# Varying an antibody Fv against a nuclear transport factor 2 family protein

The site on this nuclear transport factor 2 family protein from Alphaproteobacteria posed a mixed chemical problem. A short loop ran into a strand with backbone groups open to hydrogen bonding, and a helix lay nearby. Acidic and basic side chains sat among aromatic and aliphatic ones, so an antibody had to cover nonpolar surface while accommodating both kinds of charge.

Target sequence: MTGAPDEVAVRSLMKRYFDGLYHSDSTVLRSVFHDDLTYVNGTIGTYEHMGLEAYMTRIDARTPPATRGDPREEVIERVVFKGDQIGLVEARMTMMGRNYQDLLTLINTEDGWRVLTKVFSIVERKE

Starting Fv: VH: EVQLVQSGAEVKKPGSSVKVSCKASGGSTNLHELSWVRQAPGQGLEWMGGIDLIFDETNYAQKFQGRVTITADESTSTAYMELSSLRSEDTAVYYCARTNVYNNNPYVASWGQGTLVTVSS VL: NFMLTQPHSVSESPGKTVTISCTRSSGSIRSNYVYWYQQRPGSAPTTVIYRNDKRSSGVPDRFSGSIDSSSNSASLTISGLKTEDEADYYCQSYDSSLKGLVFGGGTKLTVL

A model of the two together, with the target as the first chain:
């Protein structure tokens, strides 16, 4: 039964994901992302994509949101497992004044669960 | 339709600075990426620099490095370009340009109306 | 670093076809998309061609863009010329090493 242990592990992974982004901490984020990460901004008008090294370089150059004390809102909307080797996380967050909708694919490696793809869009908040 | 509305024309003395504003209104006001482009009288378009607000990055053309500062205030959907140590050859119309990105290639999606800056003694 | 070179001016009669070239000085013209902007006197530029050969909304189909790898250039072609096409035209590409936009020098189109 893929349940409590895998879900706990993935929720721990997501906490590192959110914390790594908030602190712009590429060391933490390298423990979250697979070496073969595909990062894709799917926002209309901002279609960009890159691999792990390019993404971490840009993270390292960024002023961390934590330095400004930016408000954080982070929600794991859904965790889906397809057997014990792959999964999906649906998440949203507010960071640096923007609202993000994340689709994260997961792969279970010998070193644990990793995010293999990050596809996201920046959306206007709606009530 | 998104509109980019720039601050009014300015007359400046050599050696001073100018700060031009650019406010997004009339549609989606989120600024993700923006460039500044100038056009001297009778001349072509010249890219000065740009800002990427997703990664908090600025990039400047070599010609303007050290004299130009591009900033943004996302709470007001307003970007700014400040050019210092003005000289007569800085007389130009200054455009803000909202850039879109497709497949890692930025391009201008919409232009502000332009701000004439005249540098004269 | 690369430059984009355009002819300074072109002219042609109404009803005819004109082609404005945009030649890249180093690296392949195909490495980055080419965009074309139209600027009428006293006005801000507007986009007419995006991603090499796609027309912007509202741009007549007599405007077309193309890429030629052998001459390392992009071209804007306007067929069935009308007097309202009289404007300055700029090509633009992206220099990823400088993370900056590169504009051509501009071409003044005169419709005789």
């Amino acid at each position: 039964m893929t349940g409590a242990p895998d879900e706990v592990a993935v929720r721990s992974l997501m906490k590192r994901y959110f914390d790594g982004l908030y602190h712009s901490d590429s060391t933490v984020l390298r423990s979250v992302f697979h070496d073969d990460l595909t990062y894709v901004n799917g926002t209309i008008g901002t279609y960009e994509h890159m691999g792990l090294e390019a993404y971490m370089t840009r993270i390292d150059a960024r002023t961390p949101p934590a330095t400004r004390g930016d408000p954080r809102e982070e929600v794991i909307e859904r965790v889906v497992f397809k057997g014990d080797q792959i999964g999906l996380v649906e998440a949203r967050m507010t960071m640096m004044g923007r609202n993000y909708q994340d689709l994260l694919t997961l792969i279970n490696t010998e070193d644990g669960w990793r995010v293999l793809t990050k596809v996201f869009s920046i959306v206007e908040r709606k009530e | 339709e998104v509109q980019l509305v720039q601050s009014g024309a300015e007359v400046k003395k050599p050696g001073s600075s100018v700060k031009v504003s650019c406010k997004a209104s009339g549609g989606s006001t989120n600024l993700h990426e923006l460039s500044w482009v100038r056009q001297a009288p009778g001349q072509g378009l010249e890219w000065m620099g740009g800002i990427d607000l997703i990664f908090d990055e600025t990039n400047y053309a070599q010609k303007f490095q050290g004299r130009v500062t591009i900033t943004a205030d996302e709470s007001t959907s307003t970007a700014y370009m400040e050019l210092s140590s003005l000289r007569s050859e800085d007389t130009a119309v200054y455009y803000c340009a909202r850039t879109n990105v497709y497949n890692n290639n930025p391009y201008v999606a919409s232009w502000g109306q332009g701000t004439l800056v005249t540098v004269s003694s | 670093n690369f430059m984009l070179t355009q002819p300074h001016s072109v002219s042609e009669s109404p009803g005819k076809t004109v082609t404005i070239s945009c030649t890249r000085s180093s690296g392949s013209i195909r490495s980055n998309y080419v965009y074309w902007y139209q600027q009428r006197p006293g006005s801000a530029p507007t986009t007419v061609i995006y991603r090499n050969d796609k027309r912007s909304s509202g741009v007549p189909d007599r405007f077309s863009g193309s890429i030629d790898s052998s001459s390392n250039s992009a071209s804007l072609t306007i067929s069935g010329l009308k007097t309202e096409d009289e404007a300055d035209y700029y090509c633009q590409s992206y220099d990823s090493s400088l993370k900056g936009l590169v504009f051509g020098g501009g071409t003044k189109l005169t419709v005789l």

All structures and binding effects described here were predicted by computation, and none was measured. Antibody residues are marked VH or VL and numbered sequentially along each chain, not by an antibody numbering scheme. Each variant was made from, and compared with, the working design, meaning the best one up to that point.

## VH F55D

VH F55, in CDR-H2, lay against target Y39, M50, Y55 and R58. With aspartate in its place, the variant was predicted to bind far worse, and the starting Fv remained the working design. No reliable binding geometry emerged, so new contacts could not be assigned. A small carboxylate was probably a poor substitute for a ring on this largely nonpolar patch, even with an arginine nearby.

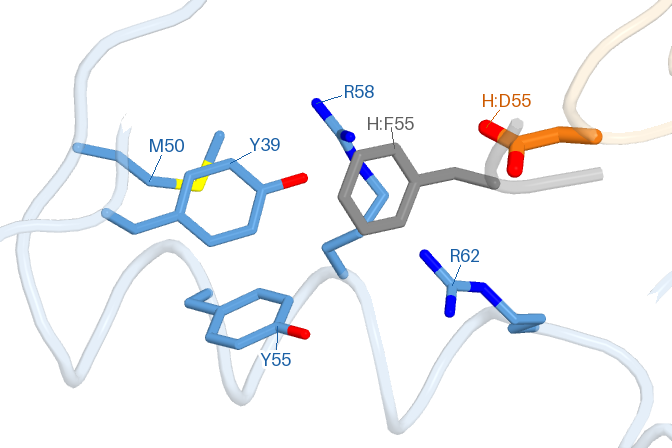
VH F55D, with the old side chain in gray, the new one in orange, and target Y39, M50, Y55, R58 and R62 in blue. Dashes in these pictures mark polar contacts in a single prediction; only those that persist from model to model count as bonds in the text.

## VH F55W

The same phenylalanine, with its contacts to target Y39, M50, Y55 and R58, was next changed to tryptophan. This variant was predicted to bind better and became the working design. The indole kept target Y55 and R58 and exchanged Y39 and M50 for I59 and R62, while VH I54 gained contact with target T46. The broader ring seemed to fit the helix face better.

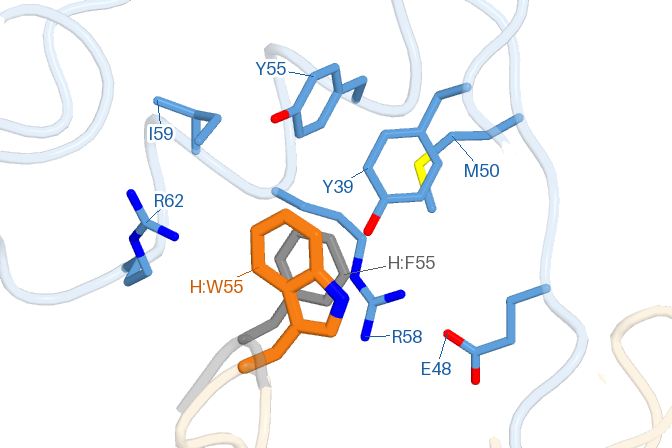
VH F55W among target Y39, E48, M50, Y55, R58, I59 and R62.

## VH E33I, VH N100F and VL R30G

This variant combined VH E33I, VH N100F and VL R30G. VH E33 in CDR-H1 had sat close to the like-charged target E48, VH N100 in CDR-H3 had touched target G45, and VL R30 had made no consistent contact. The combination was predicted to bind better, and all three mutations were carried forward.

The Fv shifted on the target. VH I33 now rested on target T46 and E48, and VH F100 covered target G45, T46 and Y47. Hydrogen bonds appeared from VH N30 to the target I44 backbone and from VH W55 to target E48. Meanwhile VH I54 left target I122, and VH V101 left target G45 and T46. Relief of charge repulsion and fuller coverage of the loop were plausible reasons, but no mutation could be credited alone.

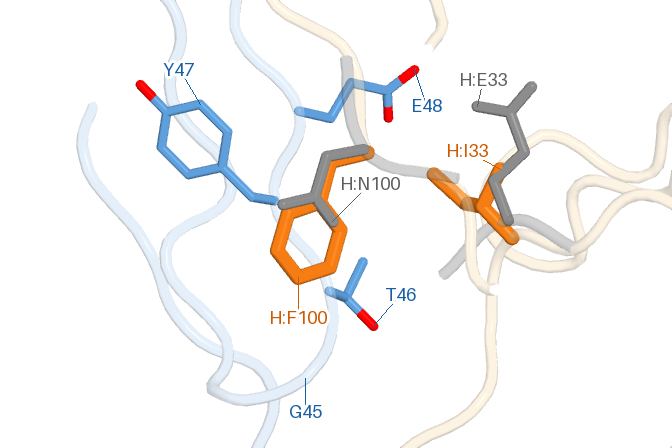
VH N100F and E33I beside target G45, T46, Y47 and E48, with the old binder laid onto the new pose.

## VH T99I and F100Y

VH T99, which had no stable target contact, became isoleucine, and VH F100, lying over target G45, T46 and Y47, became tyrosine. Predicted to bind better, this variant took over as the working design. VH Y100 covered the same residues, VH I99 still lacked a steady partner, and VH I54 gained contact with target E48. These small differences did not clearly explain the gain or show which mutation supplied it.

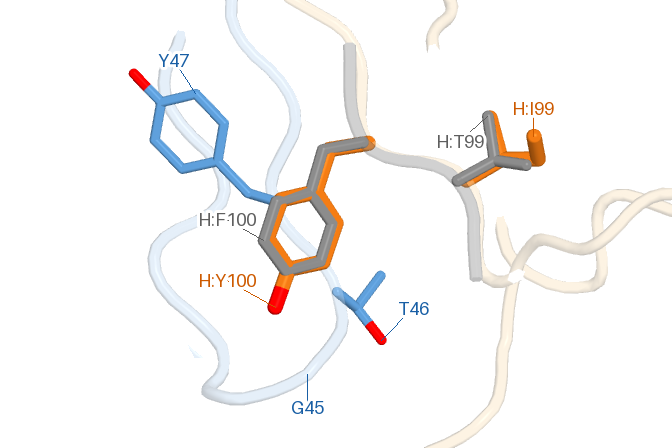
VH F100Y and T99I with target G45, T46 and Y47.

## VH R98G

VH R98 leaned on target G45 and hydrogen-bonded to its backbone. Cutting it back to glycine gave a variant predicted to bind worse, which was set aside. The glycine made no lasting contact, and VH N30, I54 and Y100 lost their links to target I44, T46 and G45, respectively. The arginine may have helped hold several CDRs against the target loop.

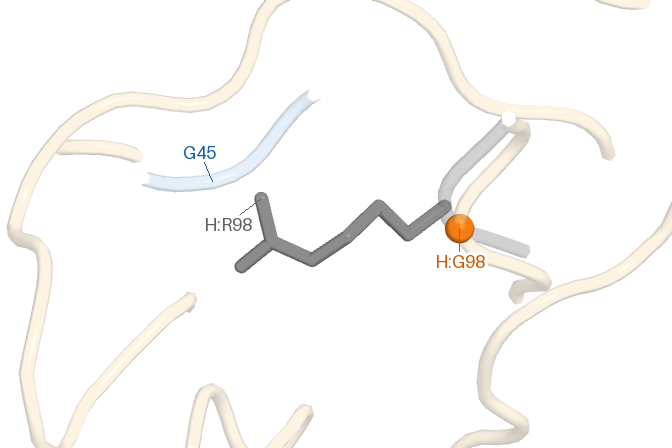
VH R98G next to target G45.

## VH W55M

Methionine replaced VH W55, which had hydrogen-bonded to target E48 and covered target Y55, R58, I59 and R62. The variant was predicted to bind far worse, so tryptophan stayed. Methionine reached only target Y55 and R58, and VH I54 moved from target T46 to I122. Hydrophobicity alone was apparently insufficient, as a flexible thioether offers neither the flat face nor the NH donor of an indole.

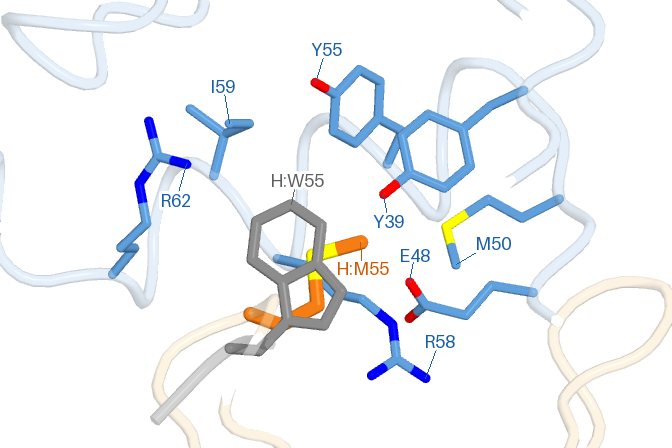
VH W55M with target Y39, E48, M50, Y55, R58, I59 and R62.

## VH N104W

VH N104 paired backbone to backbone with target H49, touched target A54 and hydrogen-bonded to target R58. When it was mutated to tryptophan, the Fv was predicted to bind far worse, and the mutation was dropped. The variant could not be placed on the target with confidence. One possible reading was that the space between strand and helix was too tight for an indole.

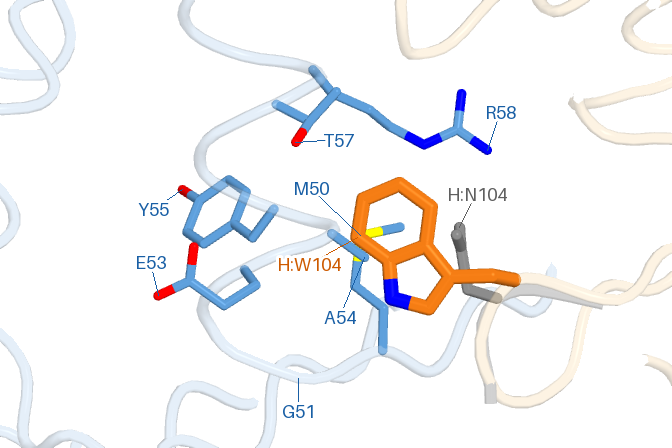
VH N104W near target M50, G51, A54, Y55 and R58, with the variant laid onto the earlier design's pose.

## VH I54E

VH I54, resting against target T46 and E48, was exchanged for glutamate. This variant was predicted to bind worse and was not kept. The glutamate hydrogen-bonded to target N41 but brought negative charge close to target E48. VH N30 also lost contact with target T43, and both the VH H32 hydrogen bond and the VH I33 contact to target T46 disappeared. Repulsion and lost packing probably outweighed the new bond.

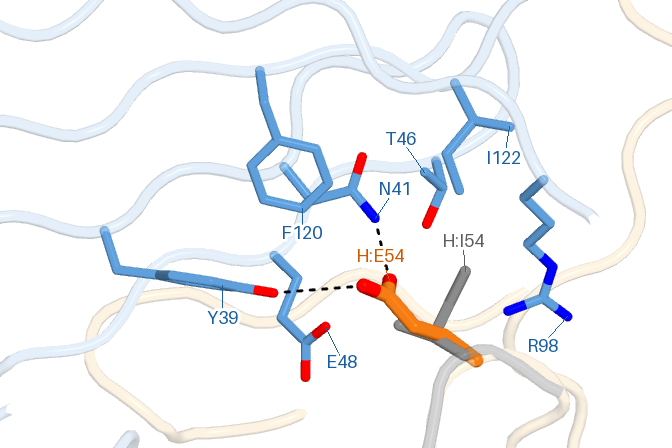
VH I54E among target Y39, N41, T46, E48, R98, F120 and I122.

## VH I54L, R98T and N104V

VH I54L, R98T and N104V were made together. The isoleucine had touched target T46 and E48, the arginine target G45, and the asparagine target H49, A54 and R58. The triple mutant was predicted to bind far worse, leaving the working design unchanged.

VH L54 lay against target R98 instead, VH T98 had no regular contact, and VH V104 retained only the backbone pairing with target H49. VH S28 came away from target I44, and VH N30 from target T43. Losses at several positions likely added up, though their shares could not be separated.

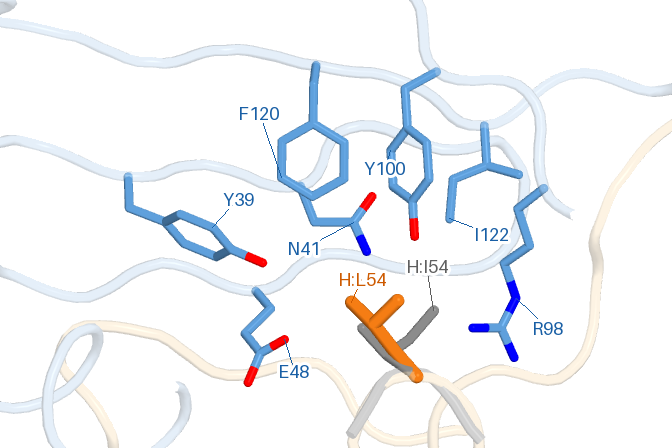
VH I54L with target Y39, N41, E48, R98, Y100, F120 and I122.

## VH S28F and I33R

In CDR-H1, VH S28 became phenylalanine and VH I33 became arginine. The serine had touched target I44 and hydrogen-bonded to its backbone, while the isoleucine had sat on target T46 and E48. The variant was predicted to bind far worse, and neither mutation was retained.

VH R33 formed a salt bridge with target E48 and hydrogen bonds to the backbone of target T46 and Y47. However, VH F28 lay against target V123 and E124, VH N30 lost target T43 and I44, and VH H32 lost its hydrogen bond to target T46. The new charge pair apparently could not make up for a loosened hold on the loop, whichever mutation caused it.

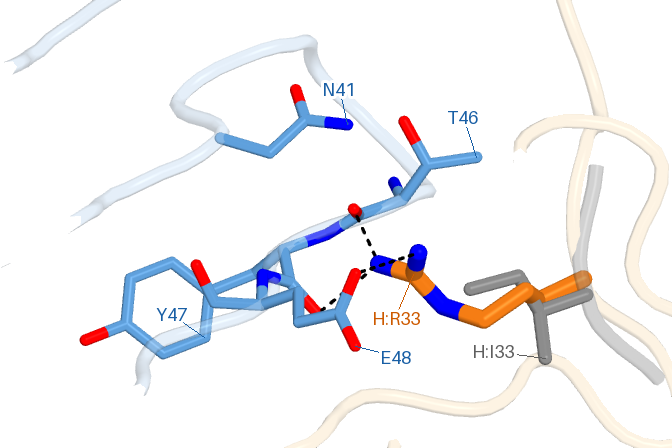
VH I33R beside target N41, T46, Y47 and E48.

## VH N30Q, L53D and N104V

This variant carried VH N30Q, L53D and N104V. VH N30 had engaged target T43 and I44, the VH L53 backbone had bonded to target R98, and VH N104 had contacted target H49, A54 and R58. It was predicted to bind far worse and was discarded.

VH D53 kept the backbone bond and added a salt bridge to target R98. VH Q30 only grazed target I44, G45 and E124, and VH V104 again held just its backbone pairing. VH I33 lost target T46 and E48, and VH H32 its hydrogen bond to target T46. Losing the close fit of the two short amides may have cost more than the salt bridge returned.

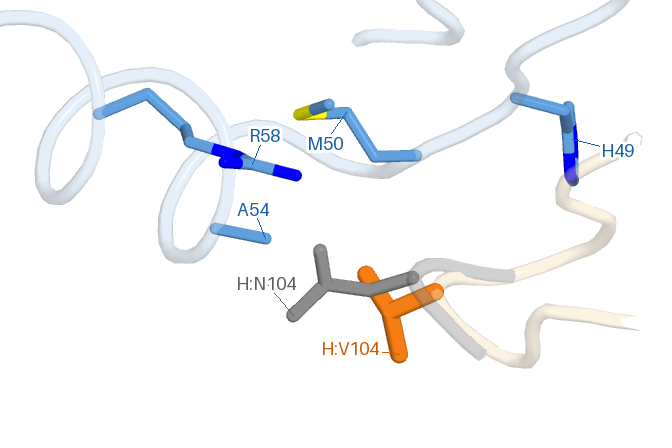
VH N104V with target H49, M50, A54 and R58.

## VH V101I

VH V101 made backbone-to-backbone hydrogen bonds with target Y47 and H49 and touched target E48. With isoleucine there, the variant was predicted to bind about as well, and valine stayed in the working design. The contacts were unchanged, suggesting that this position worked mainly through its backbone and had little use for an extra carbon.

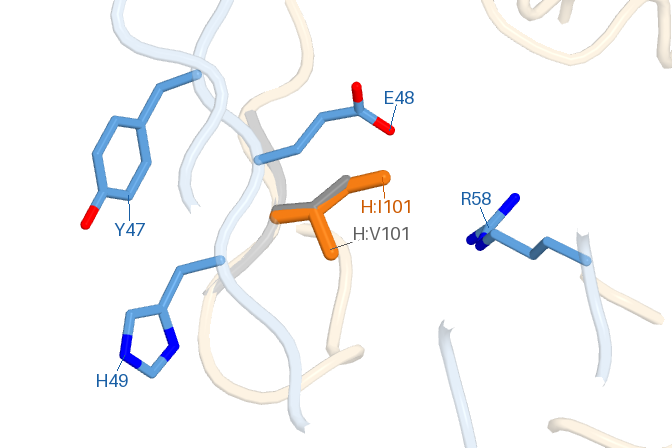
VH V101I alongside target Y47, E48, H49 and R58.

## VH D52Y

Tyrosine replaced VH D52, which had formed a salt bridge with target R58 while sitting near the like-charged target E48. The prediction was for worse binding, so aspartate was retained. The tyrosine touched both target residues and hydrogen-bonded to E48. VH I33 and I54 lost their contacts with that glutamate, and VH I54 also traded target T46 for I122. The missing salt bridge and disturbed neighbors probably outweighed any relief from repulsion.

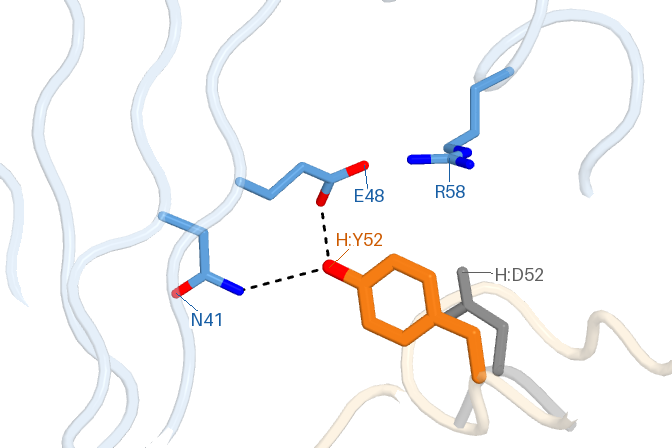
VH D52Y with target N41, E48 and R58.

## VH W55V and Y102S

VH W55, spanning target E48, Y55, R58, I59 and R62, became valine, and VH Y102, lying against target H49, became serine. This double mutant was predicted to bind far worse and went no further. The valine reached only target R58 and R62, and the serine merely brushed target H49. VH N104 gained contacts with target M50 and G51, but VH I54 lost target E48 and VH E57 lost its salt bridge to target R58. Given the VH W55M result, removing the indole was a likely contributor, although the serine's share was unknown.

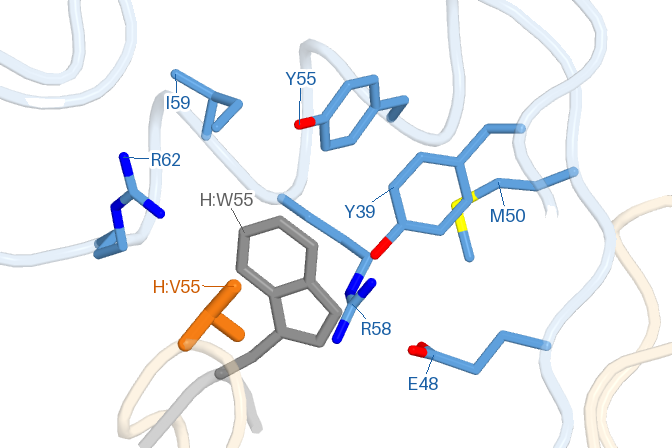
VH W55V among target Y39, E48, M50, Y55, R58, I59 and R62.

## VH Y100F and Y102L

Two CDR-H3 tyrosines were replaced through VH Y100F and Y102L. The first had covered target G45, T46 and Y47, and the second had touched target H49. Binding was predicted to be far worse, and both tyrosines stayed. VH F100 kept the same partners, VH L102 contacted target Y47 in place of H49, and VH I54 lost target T46 and E48. Losing the ring against the histidine might have mattered, but so might the hydroxyl at VH position 100, since neither was tested alone.

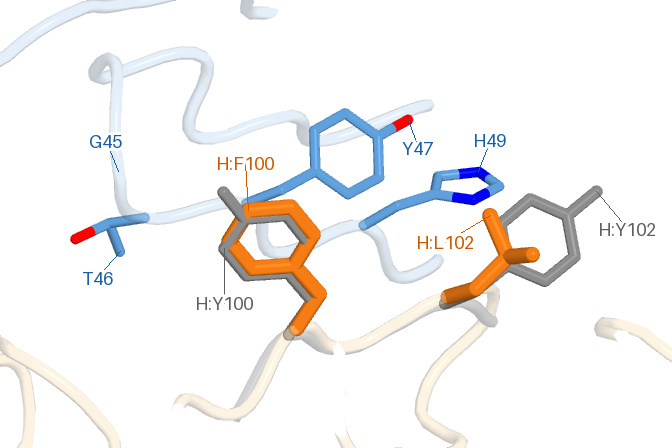
VH Y100F and Y102L with target G45, T46, Y47 and H49.

## VH V101Q

VH V101, paired with the backbone of target Y47 and H49 and touching target E48, was changed to glutamine. Predicted binding was essentially unchanged, and the working design kept valine. Glutamine preserved those contacts and added a hydrogen bond to target R58. That bond may only have repaid the cost of desolvating and ordering a flexible amide, consistent with a position governed by its backbone.

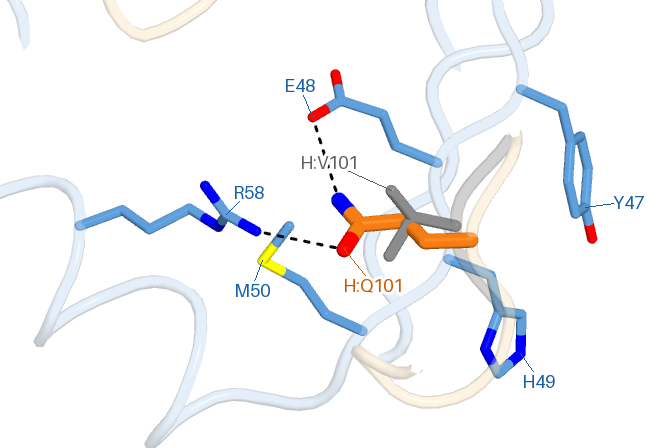
VH V101Q beside target Y47, E48, H49, M50 and R58.

## VH D52A, L53M and N104S

VH D52A, L53M and N104S were introduced together. The aspartate had paired with target R58 near E48, the leucine backbone had bonded to target R98, and the asparagine had engaged target H49, A54 and R58. The variant was predicted to bind worse and was not adopted.

VH M53 and S104 preserved their backbone bonds, but the serine lost target A54 and R58, and VH A52 scarcely reached target R58. VH S28 and N30 also lost contact with target I44 and T43, respectively. Reduced engagement of target R58 was a plausible cause, though no mutation was isolated.

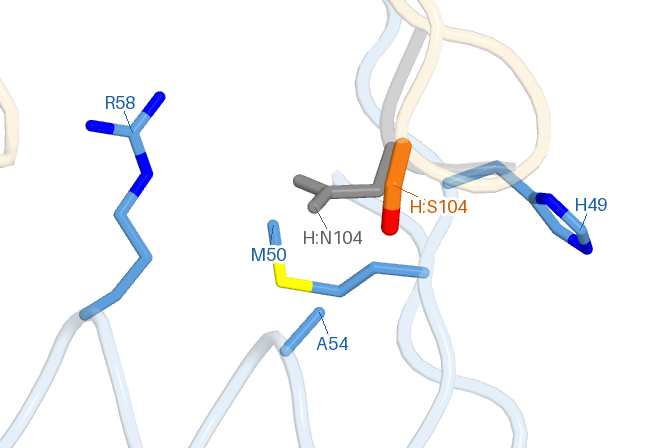
VH N104S with target H49, M50, A54 and R58.

## The final design and what the predictions favored

The best design overall carried VH E33I, F55W, T99I and N100Y together with VL R30G. It was predicted to bind far better than the starting Fv, with a confidently modelled interface whose steady contacts all came from VH.

Final Fv: VH: EVQLVQSGAEVKKPGSSVKVSCKASGGSTNLHILSWVRQAPGQGLEWMGGIDLIWDETNYAQKFQGRVTITADESTSTAYMELSSLRSEDTAVYYCARIYVYNNNPYVASWGQGTLVTVSS VL: NFMLTQPHSVSESPGKTVTISCTRSSGSIGSNYVYWYQQRPGSAPTTVIYRNDKRSSGVPDRFSGSIDSSSNSASLTISGLKTEDEADYYCQSYDSSLKGLVFGGGTKLTVL

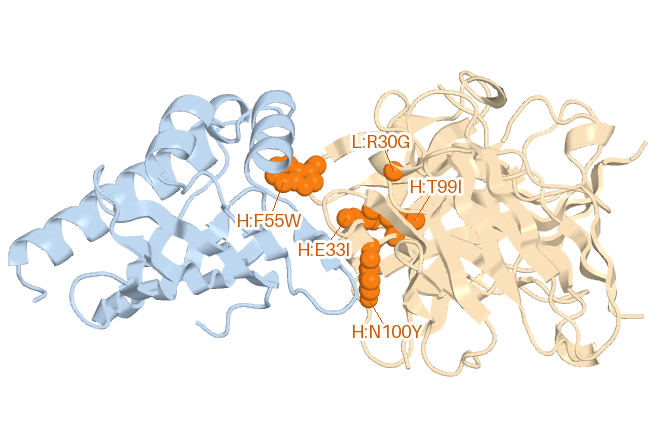
The whole final complex, with the target in pale blue, the binder in pale orange, and side chains that differ from the start as orange spheres.

At the target helix, the predictions favored a large aromatic at VH position 55, best of all tryptophan, which also hydrogen-bonded to target E48. They favored keeping polar partners around target R58, namely the carboxylate of VH D52 and the compact amide of VH N104. VH E57 and E74 formed salt bridges to target R58 and R98, respectively, but were never varied.

Along the target strand, VH V101, N103 and N104 supplied backbone pairing, and VH position 101 accepted valine, isoleucine or glutamine about equally. The favored design set uncharged isoleucines at VH positions 33 and 54 against target T46 and E48, and tyrosines at VH positions 100 and 102 along the stretch from target G45 to H49. The target loop was held by VH R98 and the polar side chains of VH S28, N30 and H32. Support for the choices at VH positions 28, 30, 33, 100 and 102 came only from combined mutations, and VH H32 and N103 went untested.

The predictions argued against an acid beside target E48 without a compensating salt bridge, a nonaromatic residue at VH position 55, a bulky ring at VH position 104, and removal of the VH R98 side chain. New hydrogen bonds or salt bridges did not rescue predicted binding in variants that gave up packing on the target's loop and strand.